The target is the late competence development protein ComFB from Marinobacter.

Target sequence: MVKGKRHNHWRHKVMSFRDAIDNFYERLVLDAIQATRVEGDTADFLTDVMCVALNRLPSRYYRHSIDMMFYLADEELKDMKEKSLAAVKAARDFVREHQRE

Starting minibinder sequence: PSRAERIRTHRREVRELIARADRLIEKYRNSDPDEAAYARRVRDKLRQLLRNPHNDATIDSFEHFRPDILRYIRDAEAAQ

In silico complex, binder last:
Amino acid sequence: MVKGKRHNHWRHKVMSFRDAIDNFYERLVLDAIQATRVEGDTADFLTDVMCVALNRLPSRYYRHSIDMMFYLADEELKDMKEKSLAAVKAARDFVREHQRE
Amino acid sequence: PSRAERIRTHRREVRELIARADRLIEKYRNSDPDEAAYARRVRDKLRQLLRNPHNDATIDSFEHFRPDILRYIRDAEAAQ
């Protein structure tokens, strides 16, 4: 409902301020996972890969994605993408070696 | 495409986005000043992109955020 904000549920939404921020590395890791996806990748496997990759990366929190455009130098974005791809590749190897079949 | 064509396409798209952001500023100026202020920040950043020298790095950075800019503008245009 477009007008859902007019119901008492908006007190709930305001109190859910942690939903108002995201970690930019989650977006970069998802991009890297998609870029390295192969036939046979299951949702469970990729979820484990995402967890492992994110735990090996720092956090970078933001409220609106375009704010990152204001704050990131072009070289910084390139570096974050490279680190995310490397973390995903390492995470895929780690999860595969420890995955129960 | 050539670098010159890449620059022309980039500049054309950025000018179009600036025009849309200008309309958002007017849409919200009286009804939601915080939203109008955010639209102004987006518009000002887009104007800065037109003023700066164009190179592959600046265009690549814009293209990374292009989907987010479009989503913001479309959502703000649709909101009541």
């Amino acid at each position: 409902m477009v007008k859902g904000k007019r119901h008492n549920h908006w007190r709930h939404k305001v109190m859910s301020f942690r939903d108002a921020i995201d970690n930019f590395y989650e977006r970069l890791v998802l991009d890297a996972i998609q870029a390295t996806r192969v036939e046979g990748d299951t949702a469970d496997f990729l979820t484990d890969v995402m967890c492992v990759a994110l735990n090996r990366l720092p956090s970078r929190y933001y409220r609106h994605s375009i704010d990152m455009m204001f704050y990131l130098a072009d070289e910084e974005l390139k570096d974050m993408k490279e680190k995310s791809l490397a973390a995903v590749k390492a995470a895929r190897d780690f999860v595969r070696e420890h995955q129960r079949e | 495409p050539s670098r010159a064509e890449r620059i022309r396409t980039h500049r054309r798209e950025v000018r179009e986005l600036i025009a849309r952001a200008d309309r958002l500023i007017e849409k919200y100026r009286n009804s939601d000043p915080d939203e109008a202020a955010y639209a102004r920040r987006v518009r000002d950043k887009l104007r800065q992109l037109l003023r700066n020298p164009h190179n592959d790095a600046t265009i690549d950075s814009f293209e990374h955020f292009r989907p987010d800019i479009l989503r913001y503008i479309r959502d703000a245009e649709a909101a009541q």

Every structure and effect described here rests on computational prediction, not measurement.

With F65H, in the binder's third helix, predicted binding suffers. Histidine is smaller and more polar than phenylalanine, but neither this variant nor the starting design docks reliably, so no particular contact can be blamed. The starting design remains the running best.

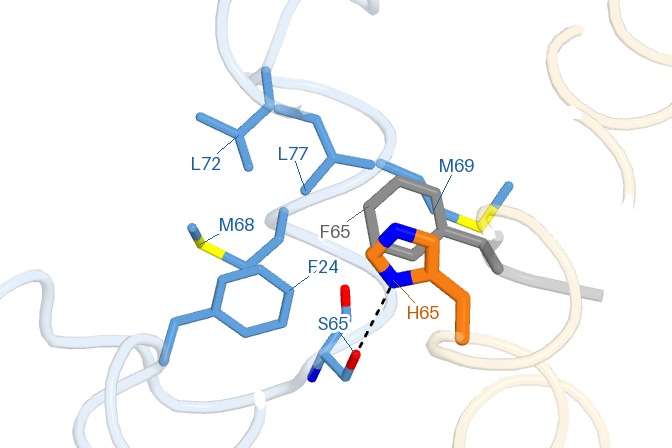
F65H, with the old side chain in gray, the new one in orange, and target residues including F24, M68 and M69 in blue. Dashes in these pictures mark polar contacts in a single prediction; the text follows the consensus of the predictions, so the two can differ.

The predicted affinity of the Y72L variant, set against the running best, comes out about even. Trading an aromatic ring for leucine farther along helix 3 leaves the binder's placement unresolved, and the substitution is not kept.

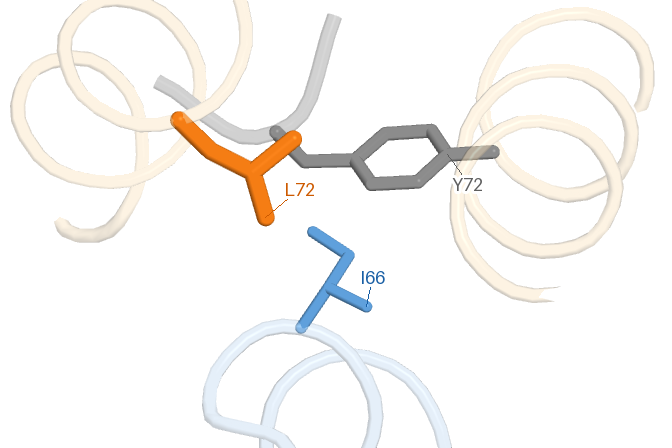
Y72L beside the target's I66.

Introduced into the running best, Y38N/A57K/D68K produces a loss in modelled binding. It removes a ring from helix 2 and makes helix 3 more positive. With no dependable structure, the loss cannot be traced to any one substitution.

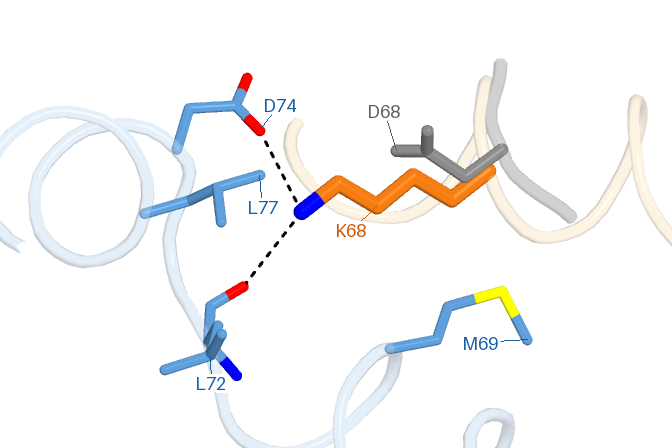
D68K near the target's M69, L72, D74 and L77, with the old binder laid onto the new pose.

For I69D, computed binding suffers. Putting a charge in place of a hydrophobic side chain on helix 3 could make that surface harder to bury, though the complex is too uncertain to confirm this.

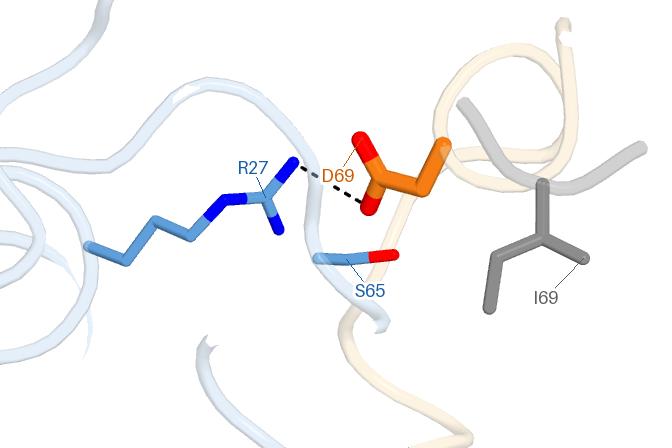
I69D near the target's R27 and S65, with the old binder laid onto the new pose.

The K45D variant comes out behind the running best in predicted affinity. It reverses a charge on helix 2 and shortens the side chain, and there are no reliable contacts to show which matters.

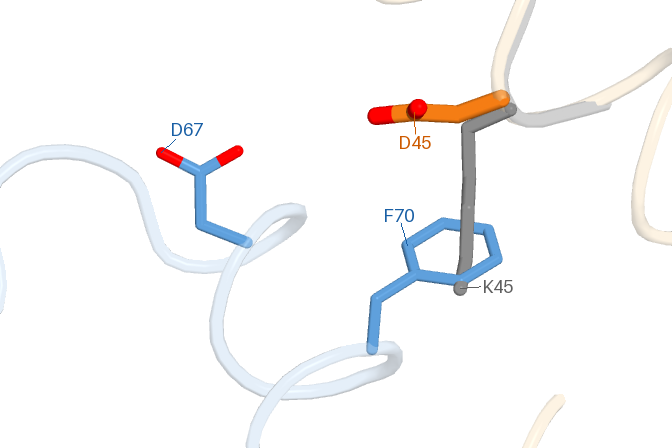
K45D near the target's D67 and F70, with the old binder laid onto the new pose.

Placing F65P in the running best produces a predicted loss in binding. Proline removes the aromatic ring and tends to disrupt helices. Either could hurt, but the docking remains unsettled.

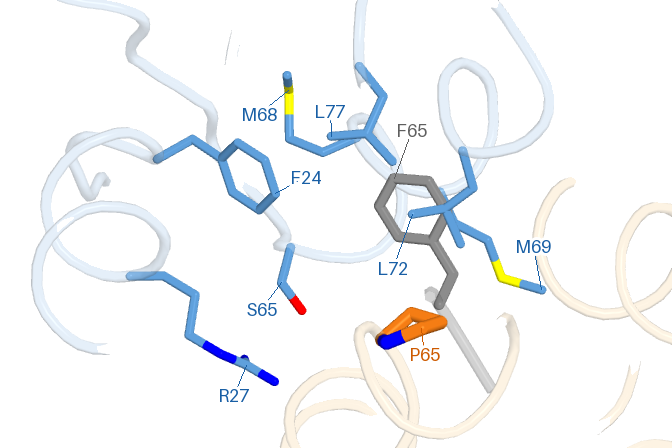
F65P among target residues including F24, M68 and M69.

In the case of K45L, expected binding is essentially unaffected, and the lysine stays. There is still no clear binding mode, but since leucine is tolerated where aspartate is not, a greasy side chain may matter more here than a positive charge.

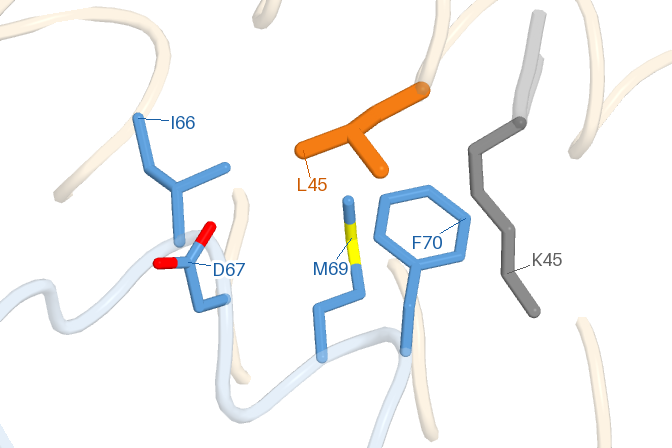
K45L with the target's I66, D67, M69 and F70.

Set against the running best, D68K on its own comes out behind in computed affinity. This charge reversal on helix 3 is therefore unfavorable even without its earlier companions, although the uncertain complex offers no explanation.

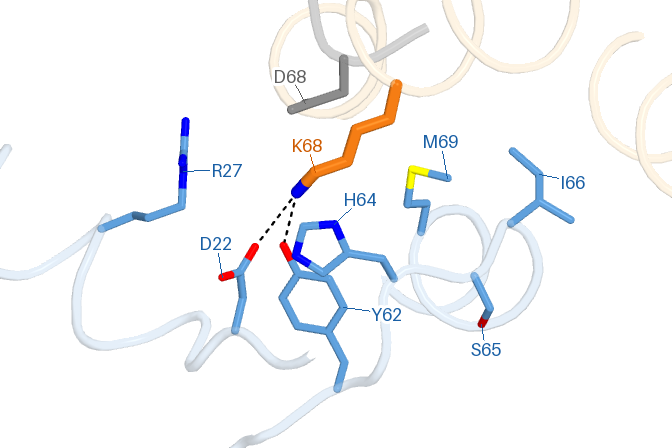
D68K with target residues including R27, S65 and I66.

Introduced into the running best, H64F produces a gain in predicted binding. The binder now takes up a well-defined position on the target. Its new phenylalanine, on helix 3, nestles against the target's F24, R27, L28, L77 and K81, and makes a backbone hydrogen bond to R27.

That site combines hydrophobic side chains with the long carbon stems of arginine and lysine, which probably suit a nonpolar ring better than they suit histidine. H64F is carried forward.

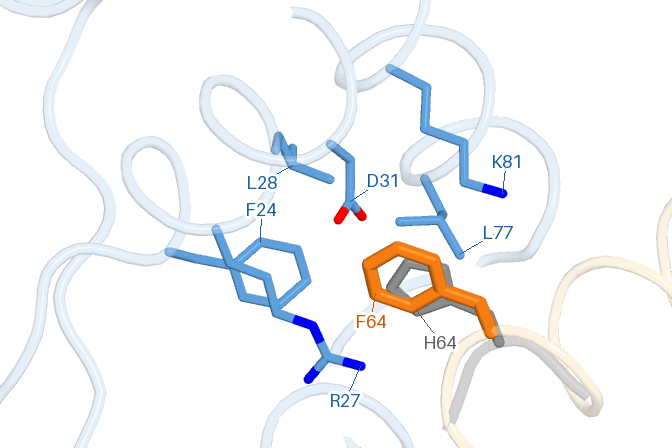
H64F with the target's F24, R27, L28, D31, L77 and K81.

With F64I, modelled binding suffers. Isoleucine still touches the target's F24, L77 and K81, but gives up L28 and R27, hydrogen bond included. The binder's T58 and S61 also lose hold of the target's D74. Being hydrophobic seems insufficient here without the reach of a ring.

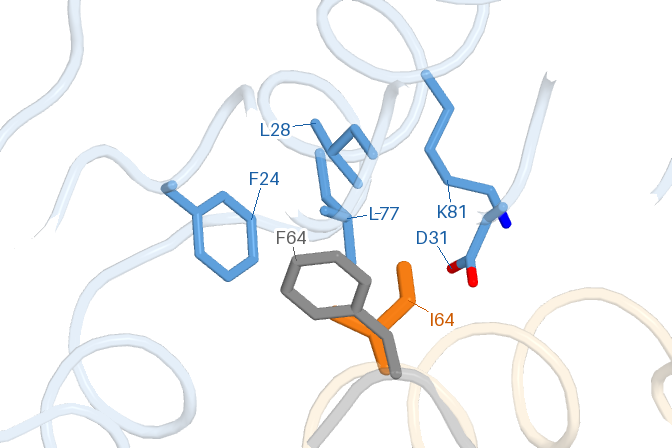
F64I near target residues including F24, L77 and K81, with the old binder laid onto the new pose.

The predicted affinity of the F65Y variant falls behind that of the running best. The binder's F65 rests against the target's F24, M68 and M69. Tyrosine keeps the methionines and reaches L77 but leaves F24, while the hydrogen bond from binder T58 to target D74 disappears. The added hydroxyl may sit awkwardly in this oily patch.

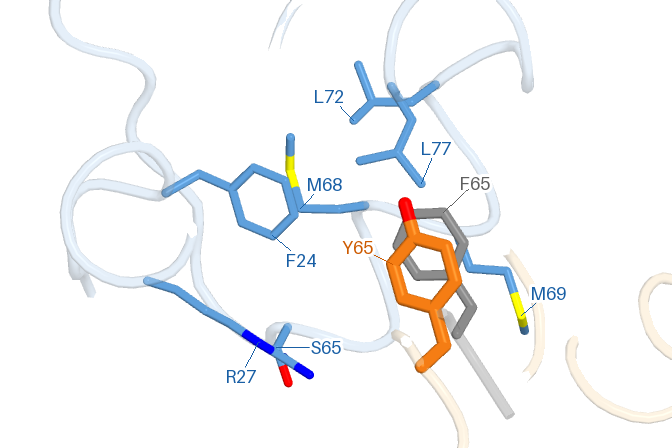
F65Y with target residues including F24, M68, M69 and L77.

Putting F65G into the running best produces a large loss in computed binding. Glycine has no side chain to offer the target's F24, M68 and M69, and it may loosen the helix as well. The binder can no longer be placed reliably.

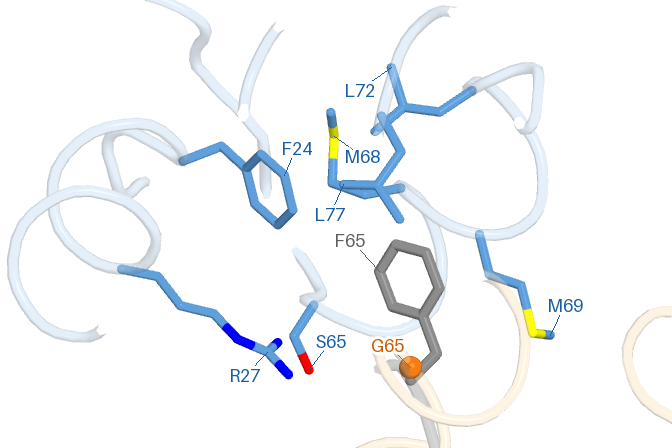
F65G laid onto the earlier design's pose, near the target's F24, M68 and M69.

For F65L, predicted binding suffers. Leucine holds on to the target's M69 but not F24 or M68. The binder shifts, bringing its Y38 onto the target's F70 and taking its S61 away from the target's D74. Leucine apparently covers too little of the patch to stand in for a ring.

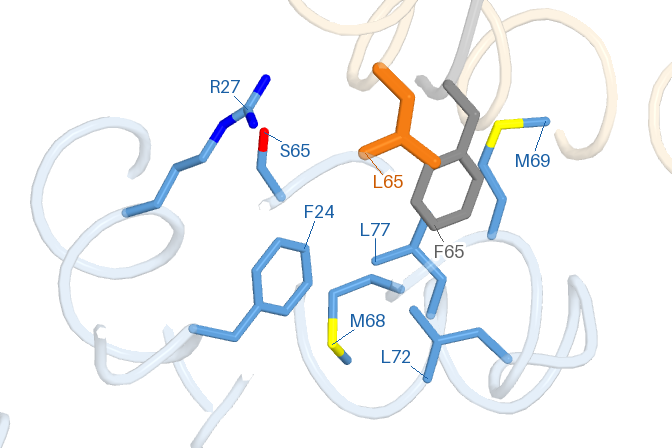
F65L with target residues including F24, M68 and M69.

The expected affinity of the F65W variant, set against the running best, comes out ahead. Tryptophan retains the target's F24, M68 and M69 and extends to L72 and L77. Unlike tyrosine, it spans F24 and L77 at once.

The binder's T58 and S61 lose their contacts with the target's D74, but the broader hydrophobic fit seems to outweigh that cost. F65W joins H64F in the running best.

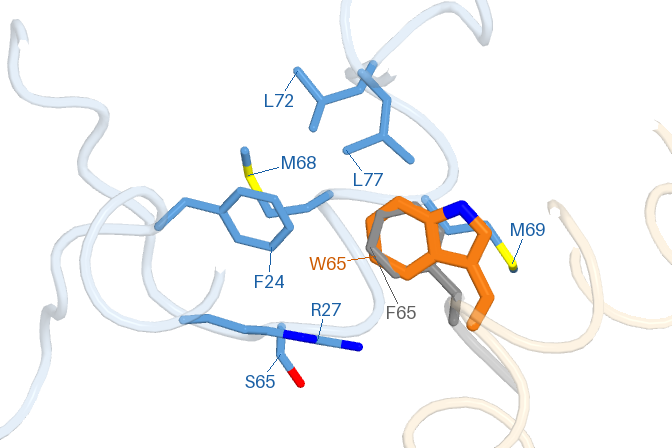
F65W with target residues including F24, M68, M69, L72 and L77.

Introduced into the running best, V42L/W65I/D68N produces a large predicted loss in binding, and the docking becomes uncertain. Beforehand, the binder's V42 lies against the target's I66 and F70, W65 fills the methionine-rich patch, and D68 forms a salt bridge with the target's R27, hydrogen bonds to its S65 and touches its I66.

Losing the tryptophan is a plausible cause, given the other results at that position. However, asparagine also removes the charge needed for the salt bridge, and the substitutions cannot be separated.

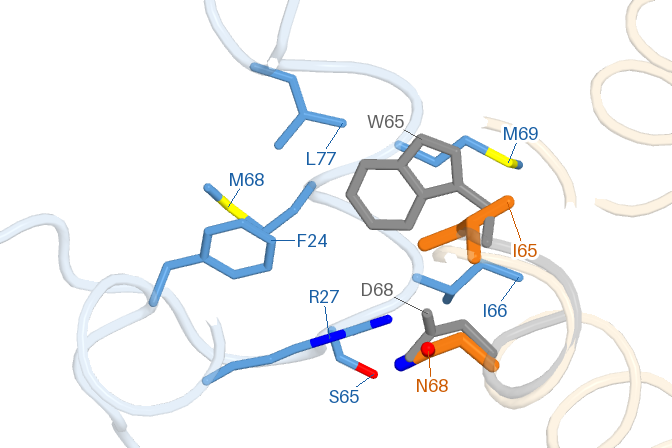
W65I and D68N laid onto the earlier design's pose, near the target's F24, R27, S65 and M69.

With R41H, computed binding suffers badly. The binder's R41, on helix 2, leans on the target's F70, and with histidine there the complex has no dependable arrangement. Arginine's long stem and flat charged tip may suit that ring, though this contact alone hardly explains so large an effect.

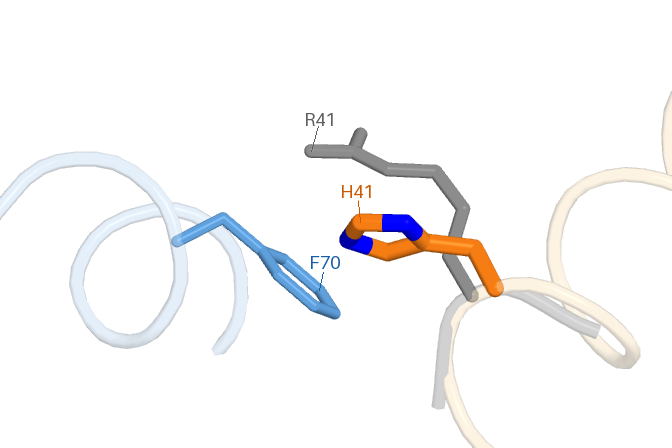
R41H laid onto the earlier design's pose, beside the target's F70.

The V14T/L49K/D75A variant comes out ahead of the running best in predicted affinity. On helix 2, L49 has no lasting contact with the target, whereas K49 forms a salt bridge with the target's D74. The binder's A57, T58 and S61 gather around the same aspartate, T58 through a hydrogen bond, while W65 lets go of the target's L72.

Binder positions 14, on helix 1, and 75, on helix 3, make no consistent contact before or after. That makes the new salt bridge the likeliest explanation, but no variant isolates it. All three substitutions are carried forward.

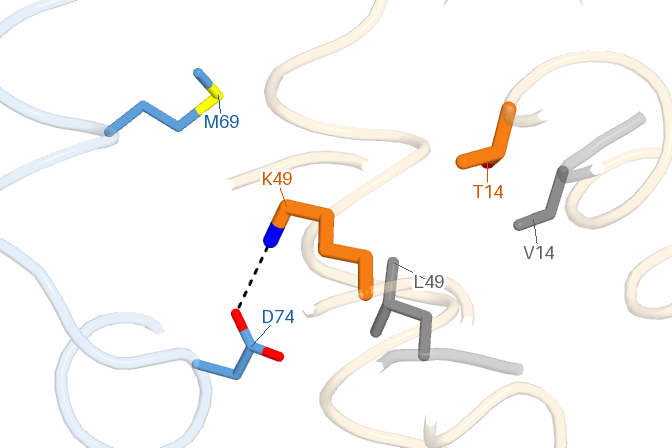
L49K and V14T, shown with the target's M69 and D74.

Adding R41F/I69M/Y72T to the running best produces a loss in modelled binding. The binder's F41 keeps the target's F70 and adds Y71. Methionine at binder position 69 reaches beyond the target's M69 to I66 and F70, and T72 settles against I66, which the tyrosine only grazes.

The binder's K45, L46 and K49 also meet the target's F70, but Y38 leaves that ring, K45 leaves the target's M69, and K49 loses its salt bridge. The extra packing may not repay what it displaces.

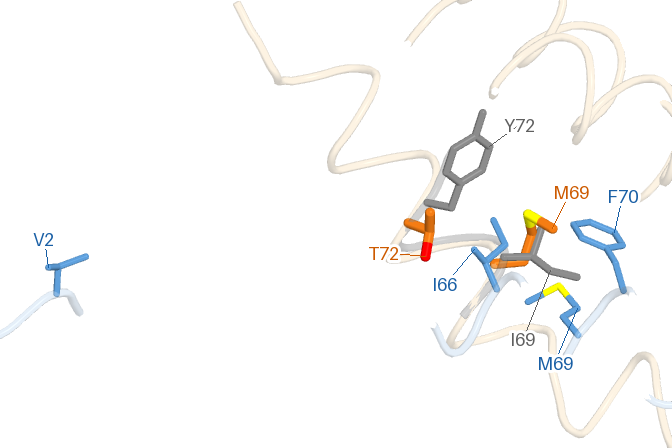
I69M and Y72T with the target's V2, I66, M69 and F70.

In the case of T58M/Y72F/A76Y, all on helix 3, predicted binding suffers. M58 merely rests against the target's D74, where threonine makes a hydrogen bond. F72 sits more fully on the target's I66, the binder's K45 picks up the target's F70, and position 76 still has no regular partner. Placing a nonpolar side chain beside the aspartate may be the cost, though that substitution is not tested alone.

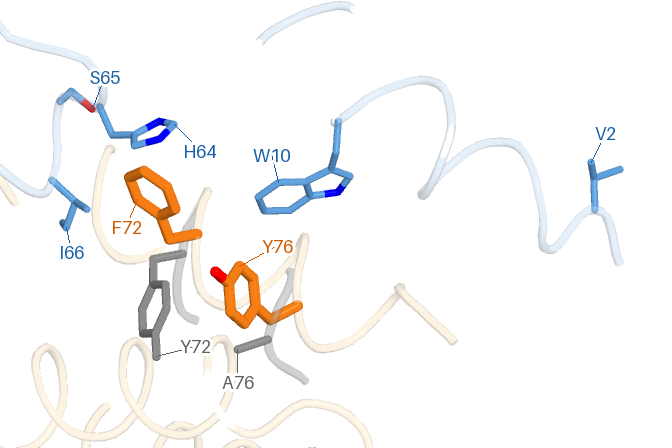
Y72F and A76Y with target residues including H64, S65 and I66.

The best design overall carries V14T/L49K/H64F/F65W/D75A. It is predicted to bind far better than the starting design, through a confidently modelled interface.

Final sequence: PSRAERIRTHRRETRELIARADRLIEKYRNSDPDEAAYARRVRDKLRQKLRNPHNDATIDSFEFWRPDILRYIRAAEAAQ

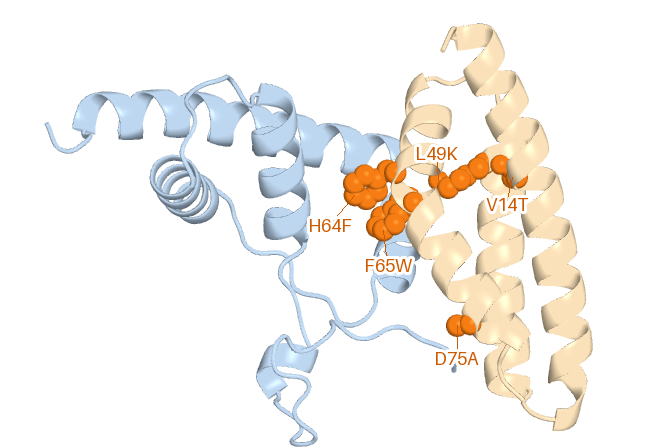
The whole final complex, with the target in pale blue, the binder in pale orange and the side chains that differ from the start as orange spheres.

Against ComFB, the predictions favor neighboring aromatic residues on the binder's third helix. Phenylalanine at 64 fits among the target's F24, R27, L28, L77 and K81, and tryptophan at 65 spreads across its F24, M68, M69 and L77. Histidine and isoleucine fare worse at 64, as does every smaller side chain tried at 65, including tyrosine.

Around that core, the favored design matches charges and hydrogen bonds. The binder's D68 meets the target's R27 and S65, while its K49 and the small hydroxyl side chains of T58 and S61 surround the target's D74. The binder's Y38, R41 and V42 cover the target's F70, and its K45 and I69 lie against the target's M69.

The predictions argue against histidine at binder position 41, aspartate at 45 or 69, and lysine at 68. More tentatively, since the evidence comes from combined substitutions, they also discourage trading the polar partners of the target's D74 for extra hydrophobic contact outside the aromatic core.